User: The target is a transglycosylase SLT domain-containing protein from Polyangiaceae: MDSIIAWAVGIMIAWAPPGTSHIKDAVETPEDGRARYHEIARAAAKVAYDPELKPLFGGPRGRAETMALLLSIAYFESGYRRDVDLGLGKLARGSGVDSCLLQIRVGAGKTREGWSHEDLVSDREKCFRSGLALIRRSFGACRKQEARDRLSAYTRGRCIVNDKHSRARIGRAQNVPRAPMADEAVLASMQGGKVKPAPRTAPATAAGNDS

The starting minibinder is: MKLTPEQRAEFKEAFAAYKEELRKEGNDGDDDIDVEDAFEFFIIGLHKKLGPPLPPDVEAELLELAEEM

Co-folded model of the target and the binder:
Amino acid sequence: MDSIIAWAVGIMIAWAPPGTSHIKDAVETPEDGRARYHEIARAAAKVAYDPELKPLFGGPRGRAETMALLLSIAYFESGYRRDVDLGLGKLARGSGVDSCLLQIRVGAGKTREGWSHEDLVSDREKCFRSGLALIRRSFGACRKQEARDRLSAYTRGRCIVNDKHSRARIGRAQNVPRAPMADEAVLASMQGGKVKPAPRTAPATAAGNDS
Amino acid sequence: MKLTPEQRAEFKEAFAAYKEELRKEGNDGDDDIDVEDAFEFFIIGLHKKLGPPLPPDVEAELLELAEEM
Repeated sequence: MDSIIAWAVGIMIAWAPPGTSHIKDAVETPEDGRARYHEIARAAAKVAYDPELKPLFGGPRGRAETMALLLSIAYFESGYRRDVDLGLGKLARGSGVDSCLLQIRVGAGKTREGWSHEDLVSDREKCFRSGLALIRRSFGACRKQEARDRLSAYTRGRCIVNDKHSRARIGRAQNVPRAPMADEAVLASMQGGKVKPAPRTAPATAAGNDS
Repeated sequence: MKLTPEQRAEFKEAFAAYKEELRKEGNDGDDDIDVEDAFEFFIIGLHKKLGPPLPPDVEAELLELAEEM
């Protein structure tokens, strides 16, 4: 876990250097921001490497690729801003019904999982679990699209050919440095054995094909 | 807040067309799309188009209609 968290923090810092916001409730020192990024990465890792959850991608790095996509979407939705992360102030809610780093829609008061806005900003794992579930539903709904367009239901509410929003999020996630393989050993210890990849062939595309 | 009969009919027509679009794009013809999934994405699309979110009671009424279909 620690090597995966360090890898993820490096990605987050490269995408959104901490301590640069001028938004009142988002102001923090770079040091405090890096510590907060570490906690975000820890929560994302707990979700992406949860043995009870199927990864979005197959192969030996499928869980790391899942984590990278979660962090990519969080980057586009929030920039990892402290106010969004902690639910502070009115700018944290986007259009007024969006919640937490992934801007999960809490329309009728709770997510599909039964979580309120307060649940999502007090427990980052819930934010990422709701997001992972929604991404998986988008991949399934748009599985006939090219892999890079399969997030279009998530981003746009429709399966769209050449969706720039889907492609930006998936593309950013695909361009990250290779994750350390220590995550397989951690997964094996958590599952009492071996990691079970989702597809039989290494994916050249986003998952969705198997979900 | 209650939707008018005209608004309810308009939603039903739009949502039925949207569900058919999703079936063509994502699922094979043997599996129906989960109504809650379709509704969730339908509302996401509305918010991207319209900007302001629907009031929660309006959204709840629309979900009830979607479940009845």

What is the site like?

Reply: It is rich in positive charge, with target Arg137 in a helix and Arg105, Arg112, Arg143, Lys144 and Arg158 in loops. Helical Leu134, Ala141 and Ala153 offer nonpolar surface. Every structure and effect on binding described here comes from computation, not experiment.

User: The first round changes binder glutamate 21 to glutamine and isoleucine 43 to methionine. What happens?

Reply: The predicted effect is positive, and this becomes the parent sequence. The starting binder has no reliable placement on the target. Now Met43, in helix 2, rests against target Arg105, while Gln21, in helix 1, grazes target Arg158. Flexible methionine may suit arginine's long side chain, but either replacement could be responsible.

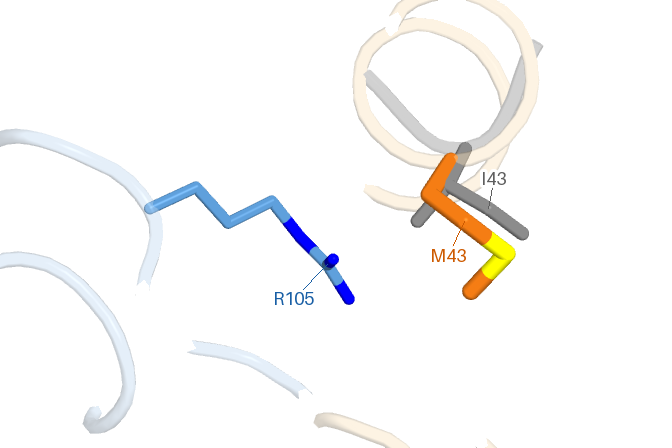
Isoleucine 43 to methionine beside target Arg105, with the old side chain gray, the new one orange and target residues blue. Dashes in these pictures mark polar contacts in a single prediction; the text counts only contacts that most of the models share.

User: What about glutamate 36 to aspartate with histidine 47 to arginine?

Reply: The pair is expected to hurt badly. In the parent sequence's helix 2, Glu36 forms a salt bridge with target Arg112 and His47 hydrogen-bonds to target Ser95. The variant has no dependable placement, perhaps through shorter reach, added positive charge or both.

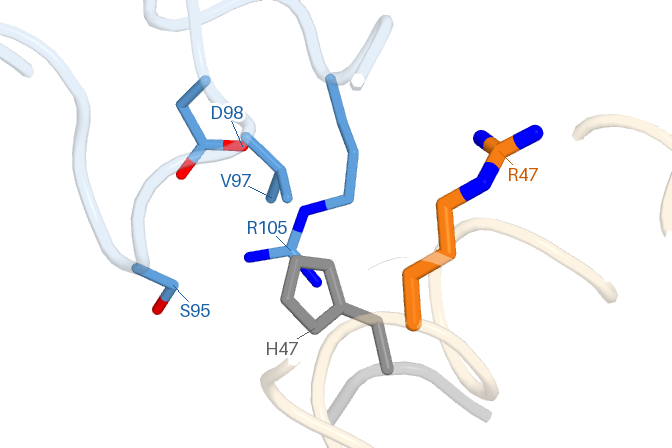
Histidine 47 to arginine near target Ser95, Val97, Asp98 and Arg105.

User: And aspartate 31 to serine with glutamate 40 to asparagine?

Reply: This is a far poorer predicted binder, with no convincing fit. Loop residue Asp31 has no steady contact, whereas Glu40, in helix 2, pairs with target Arg112 and Arg137. That makes Glu40 the likelier loss, though both charges go together.

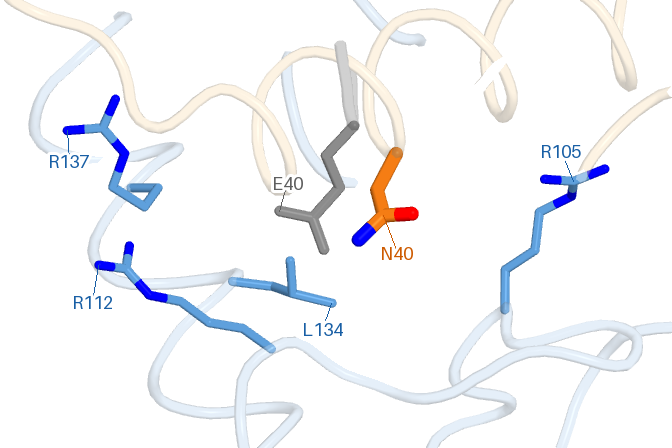
Glutamate 40 to asparagine among target Arg112, Leu134 and Arg137.

User: Phenylalanine 41 to isoleucine?

Reply: It is expected to reduce affinity sharply. From helix 2, Phe41 nestles among target Leu134, Arg137, Ser138, Ala141 and Ala153. Isoleucine leaves the placement uncertain, probably because a smaller, branched side chain cannot fill the ring's space.

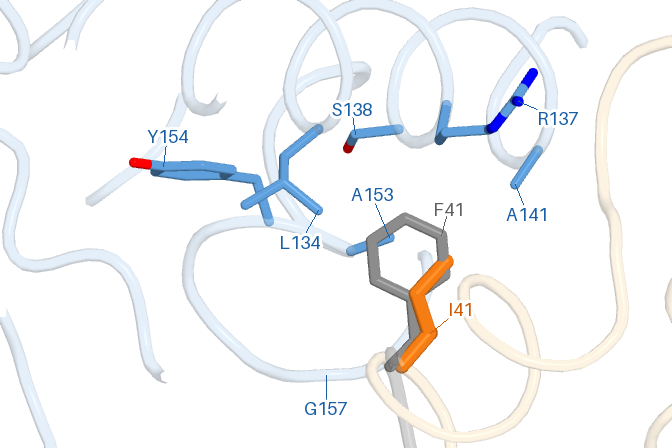
Phenylalanine 41 to isoleucine among target Leu134, Arg137, Ser138, Ala141 and Ala153.

User: How does aspartate 28 to glycine fare?

Reply: It is expected to help, and it joins the parent sequence. Loop residue Asp28 lies against target Lys144, which glycine only brushes. Reduced contact does not explain the gain, though a more flexible loop might.

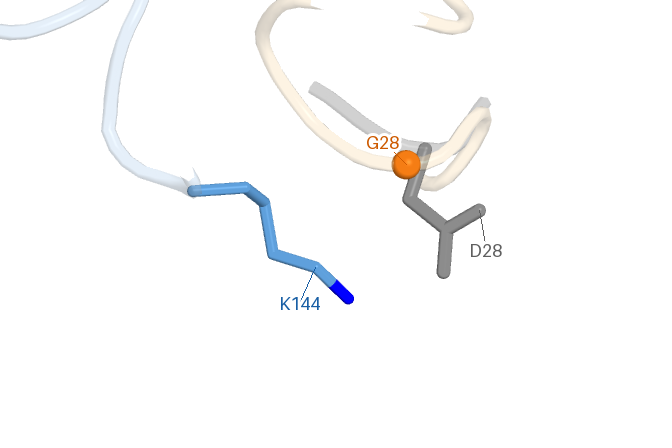
Aspartate 28 to glycine beside target Lys144.

User: Methionine 43 to tryptophan?

Reply: The predicted effect is strongly negative. Met43 lies against target Arg105, where a bulky, rigid ring may not fit, and the variant finds no clear position.

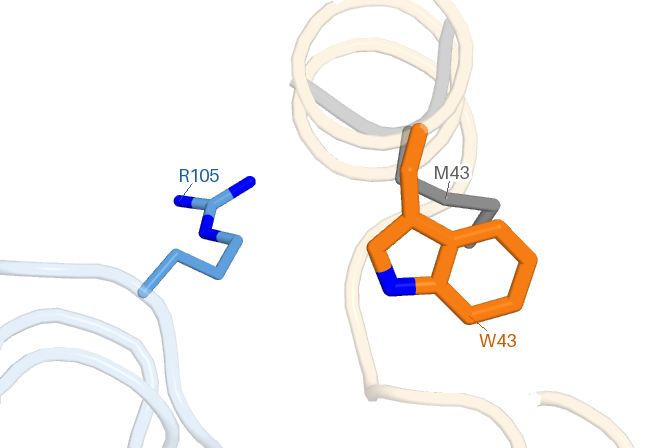
Methionine 43 to tryptophan beside target Arg105.

User: What of histidine 47 to methionine with proline 53 to valine?

Reply: This is expected to be a much weaker binder, and its placement is unreliable. His47 and loop residue Pro53 both touch target Val97. Methionine cannot reproduce histidine's hydrogen bond to target Ser95, but the valine may also contribute.

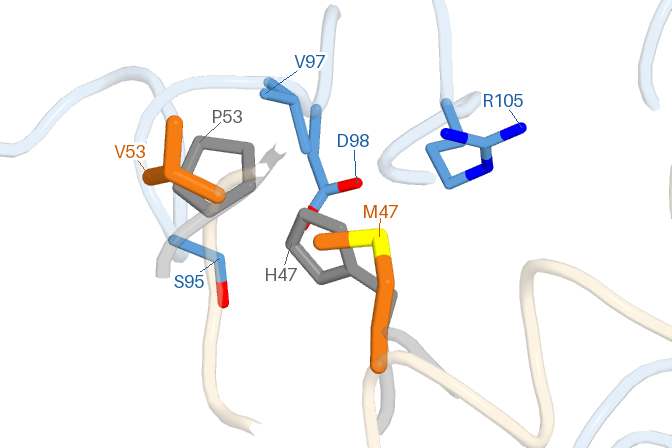
Histidine 47 to methionine and proline 53 to valine near target Ser95 and Val97.

User: The next round pairs isoleucine 33 to valine with methionine 43 to tryptophan. What follows?

Reply: Predicted affinity falls steeply, with no settled placement. Loop residue Ile33 has no steady target contact, and tryptophan alone already does similar damage, so the valine's effect is unknown.

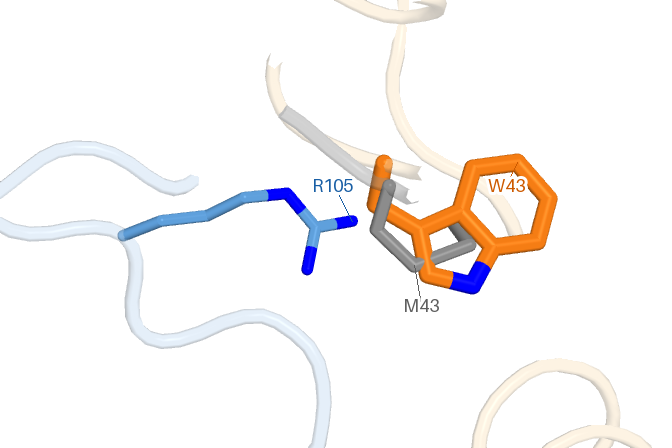
Methionine 43 to tryptophan beside target Arg105, with the variant laid onto the earlier design's pose.

User: Glycine 45 to glutamate?

Reply: The predicted effect is about neutral, so glycine stays. Gly45, in helix 2, skims target Arg156 and Gly157. Glutamate presses against Gly157 and forms a salt bridge with target Arg158, while binder Ile44 trades target Leu134 for Arg156. These changes may cancel.

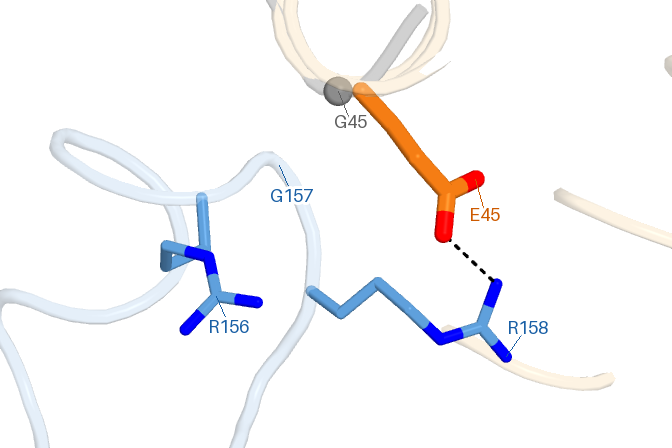
Glycine 45 to glutamate beside target Arg156, Gly157 and Arg158.

User: And glutamine 21 to asparagine?

Reply: Predicted binding is essentially unchanged, and glutamine remains. The shorter amide loses a glancing contact with target Arg158, which apparently matters little.

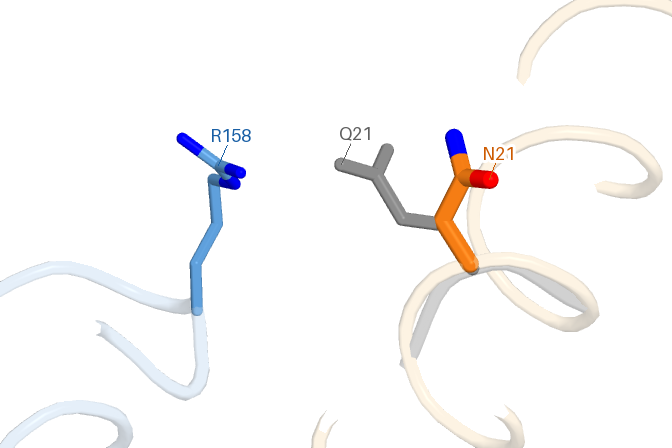
Glutamine 21 to asparagine near target Arg158.

User: What does aspartate 37 to tryptophan do?

Reply: It is expected to hurt greatly. Asp37, in helix 2, forms salt bridges with target Arg112 and Arg137. Tryptophan removes the charge and adds bulk, and either could explain why no reliable complex emerges.

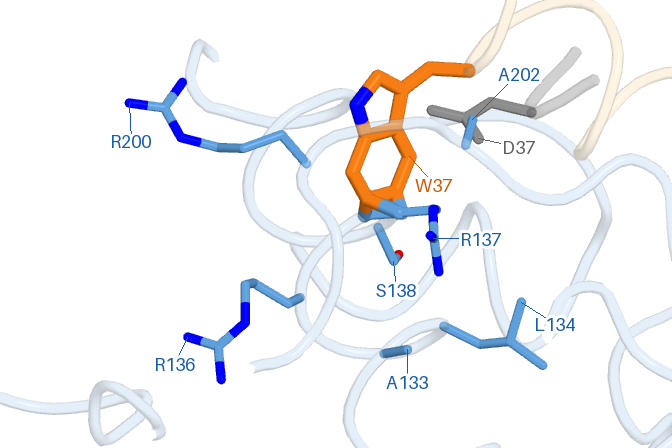
Aspartate 37 to tryptophan near target Leu134, Arg136 and Arg137.

User: Glutamate 36 to asparagine with glutamate 40 to arginine?

Reply: The result is a much poorer predicted binder, without a trustworthy placement. Both glutamates pair with target Arg112, and Glu40 also with target Arg137. Neutralizing one and reversing the other probably turns attraction into repulsion.

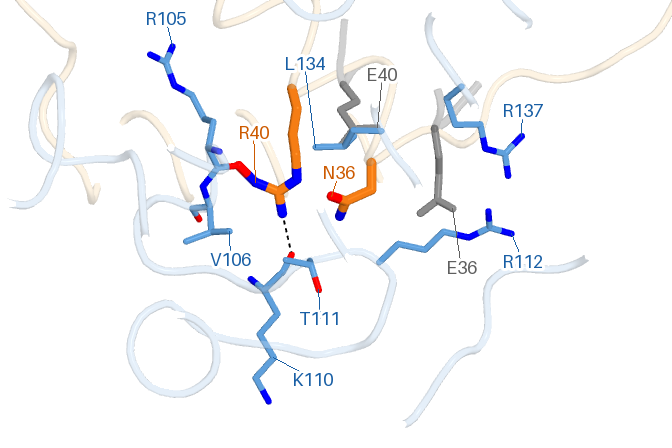
Glutamate 36 to asparagine and glutamate 40 to arginine near target Arg112 and Arg137.

User: Glycine 26 to arginine?

Reply: The predicted effect is very negative. Gly26, in helix 1, makes backbone-to-backbone hydrogen bonds with target Arg143 and Lys144. A long, positive side chain may prevent that close approach, and the placement becomes uncertain.

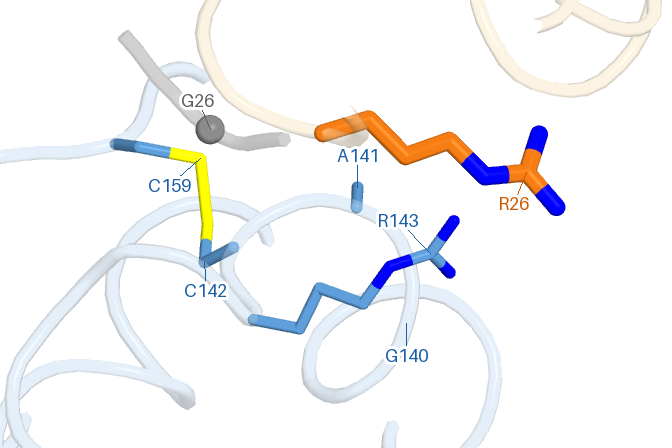
Glycine 26 to arginine near target Cys142, Arg143 and Cys159.

User: How about tyrosine 18 to arginine with glutamate 25 to aspartate?

Reply: Together they are expected to reduce affinity greatly, leaving no clear fit. In helix 1, Tyr18 hydrogen-bonds to the backbone of target Gly157. Glu25 pairs with target Arg158 and bonds through its own backbone to target Gln145. Either replacement could upset this arrangement.

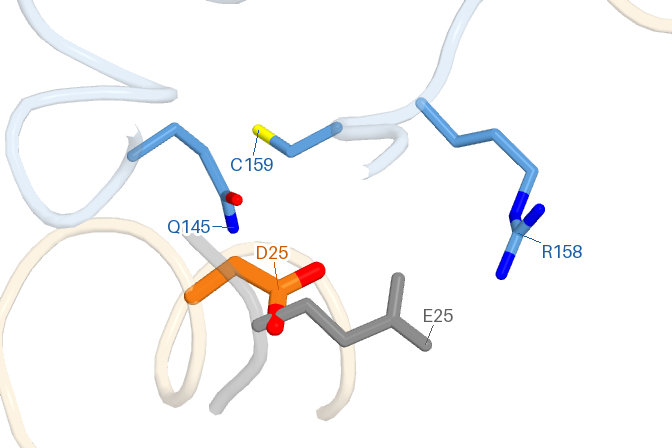
Glutamate 25 to aspartate near target Gln145, Arg158 and Cys159.

User: Glutamate 13 to arginine?

Reply: This is expected to enhance affinity, and it is carried forward. Neither side chain at this helix 1 position steadily touches the target, so the contacts offer no explanation.

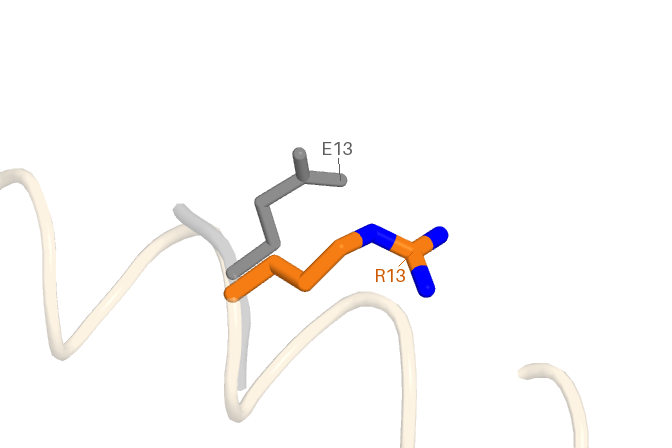
Glutamate 13 to arginine, with no target residue close enough to draw.

User: And glutamate 40 to leucine?

Reply: A much weaker binder is expected. Leucine keeps contact with target Leu134 and reaches Arg105, but loses the salt bridges to target Arg112 and Arg137. Elsewhere, binder Asp30 gains a salt bridge to target Arg143, Phe41 meets target Tyr154, and Ile44 leaves target Leu134. The gains apparently cannot repay the lost charge, consistent with the asparagine and arginine variants.

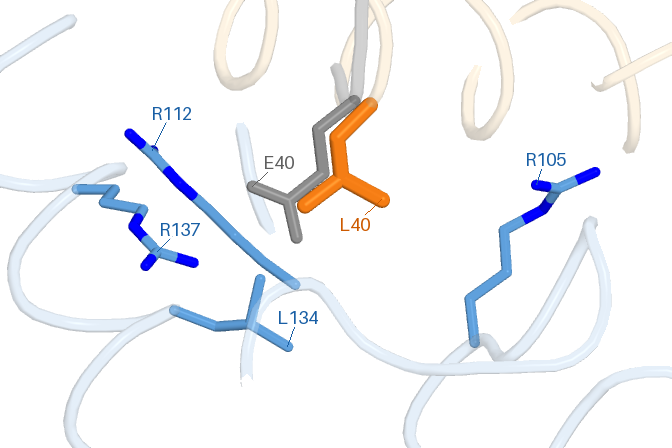
Glutamate 40 to leucine among target Arg105, Arg112, Leu134 and Arg137.

User: Proline 53 to alanine with glutamate 67 to arginine?

Reply: This is a better predicted binder, and both replacements are kept. Alanine touches target Val97 as proline does, position 67 in helix 3 has no steady contact either way, and binder Ile44 loses target Leu134. The contacts do not explain the improvement, and neither replacement can be credited alone.

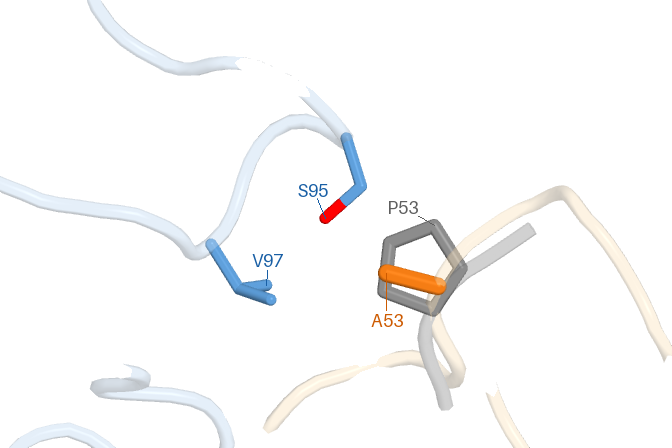
Proline 53 to alanine near target Ser95 and Val97.

User: Which design is best overall?

Reply: The one from that round: MKLTPEQRAEFKRAFAAYKEQLRKEGNGGDDDIDVEDAFEFFMIGLHKKLGPALPPDVEAELLELAREM

It carries Arg13, Gln21, Gly28, Met43, Ala53 and Arg67, has a confidently modelled interface, and is a far better predicted binder than the start.

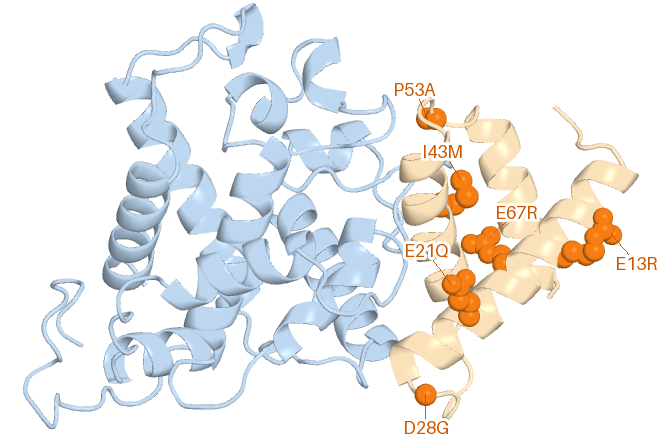
The final complex, with the target pale blue, the binder pale orange and side chains that differ from the start as orange spheres.

User: What does this target want from a binder?

Reply: The predictions favor an acidic face beside an aromatic anchor. Binder Asp34, Glu36, Asp37 and Glu40 meet target Arg112, with the latter two also reaching Arg137, while Phe41 fills the space by target Leu134 and Ala153. Single replacements support keeping acids at 37 and 40, the ring at 41, flexible methionine at 43 and glycine at 26.

Binder Tyr18, Glu25 and His47 add hydrogen bonds, and Asp30 and Asp31 pair with target Arg143, though their individual importance is untested. The predictions disfavor bulky replacements at 26, 37 and 43, a smaller side chain at 41, and trading the central salt bridges for nonpolar contact.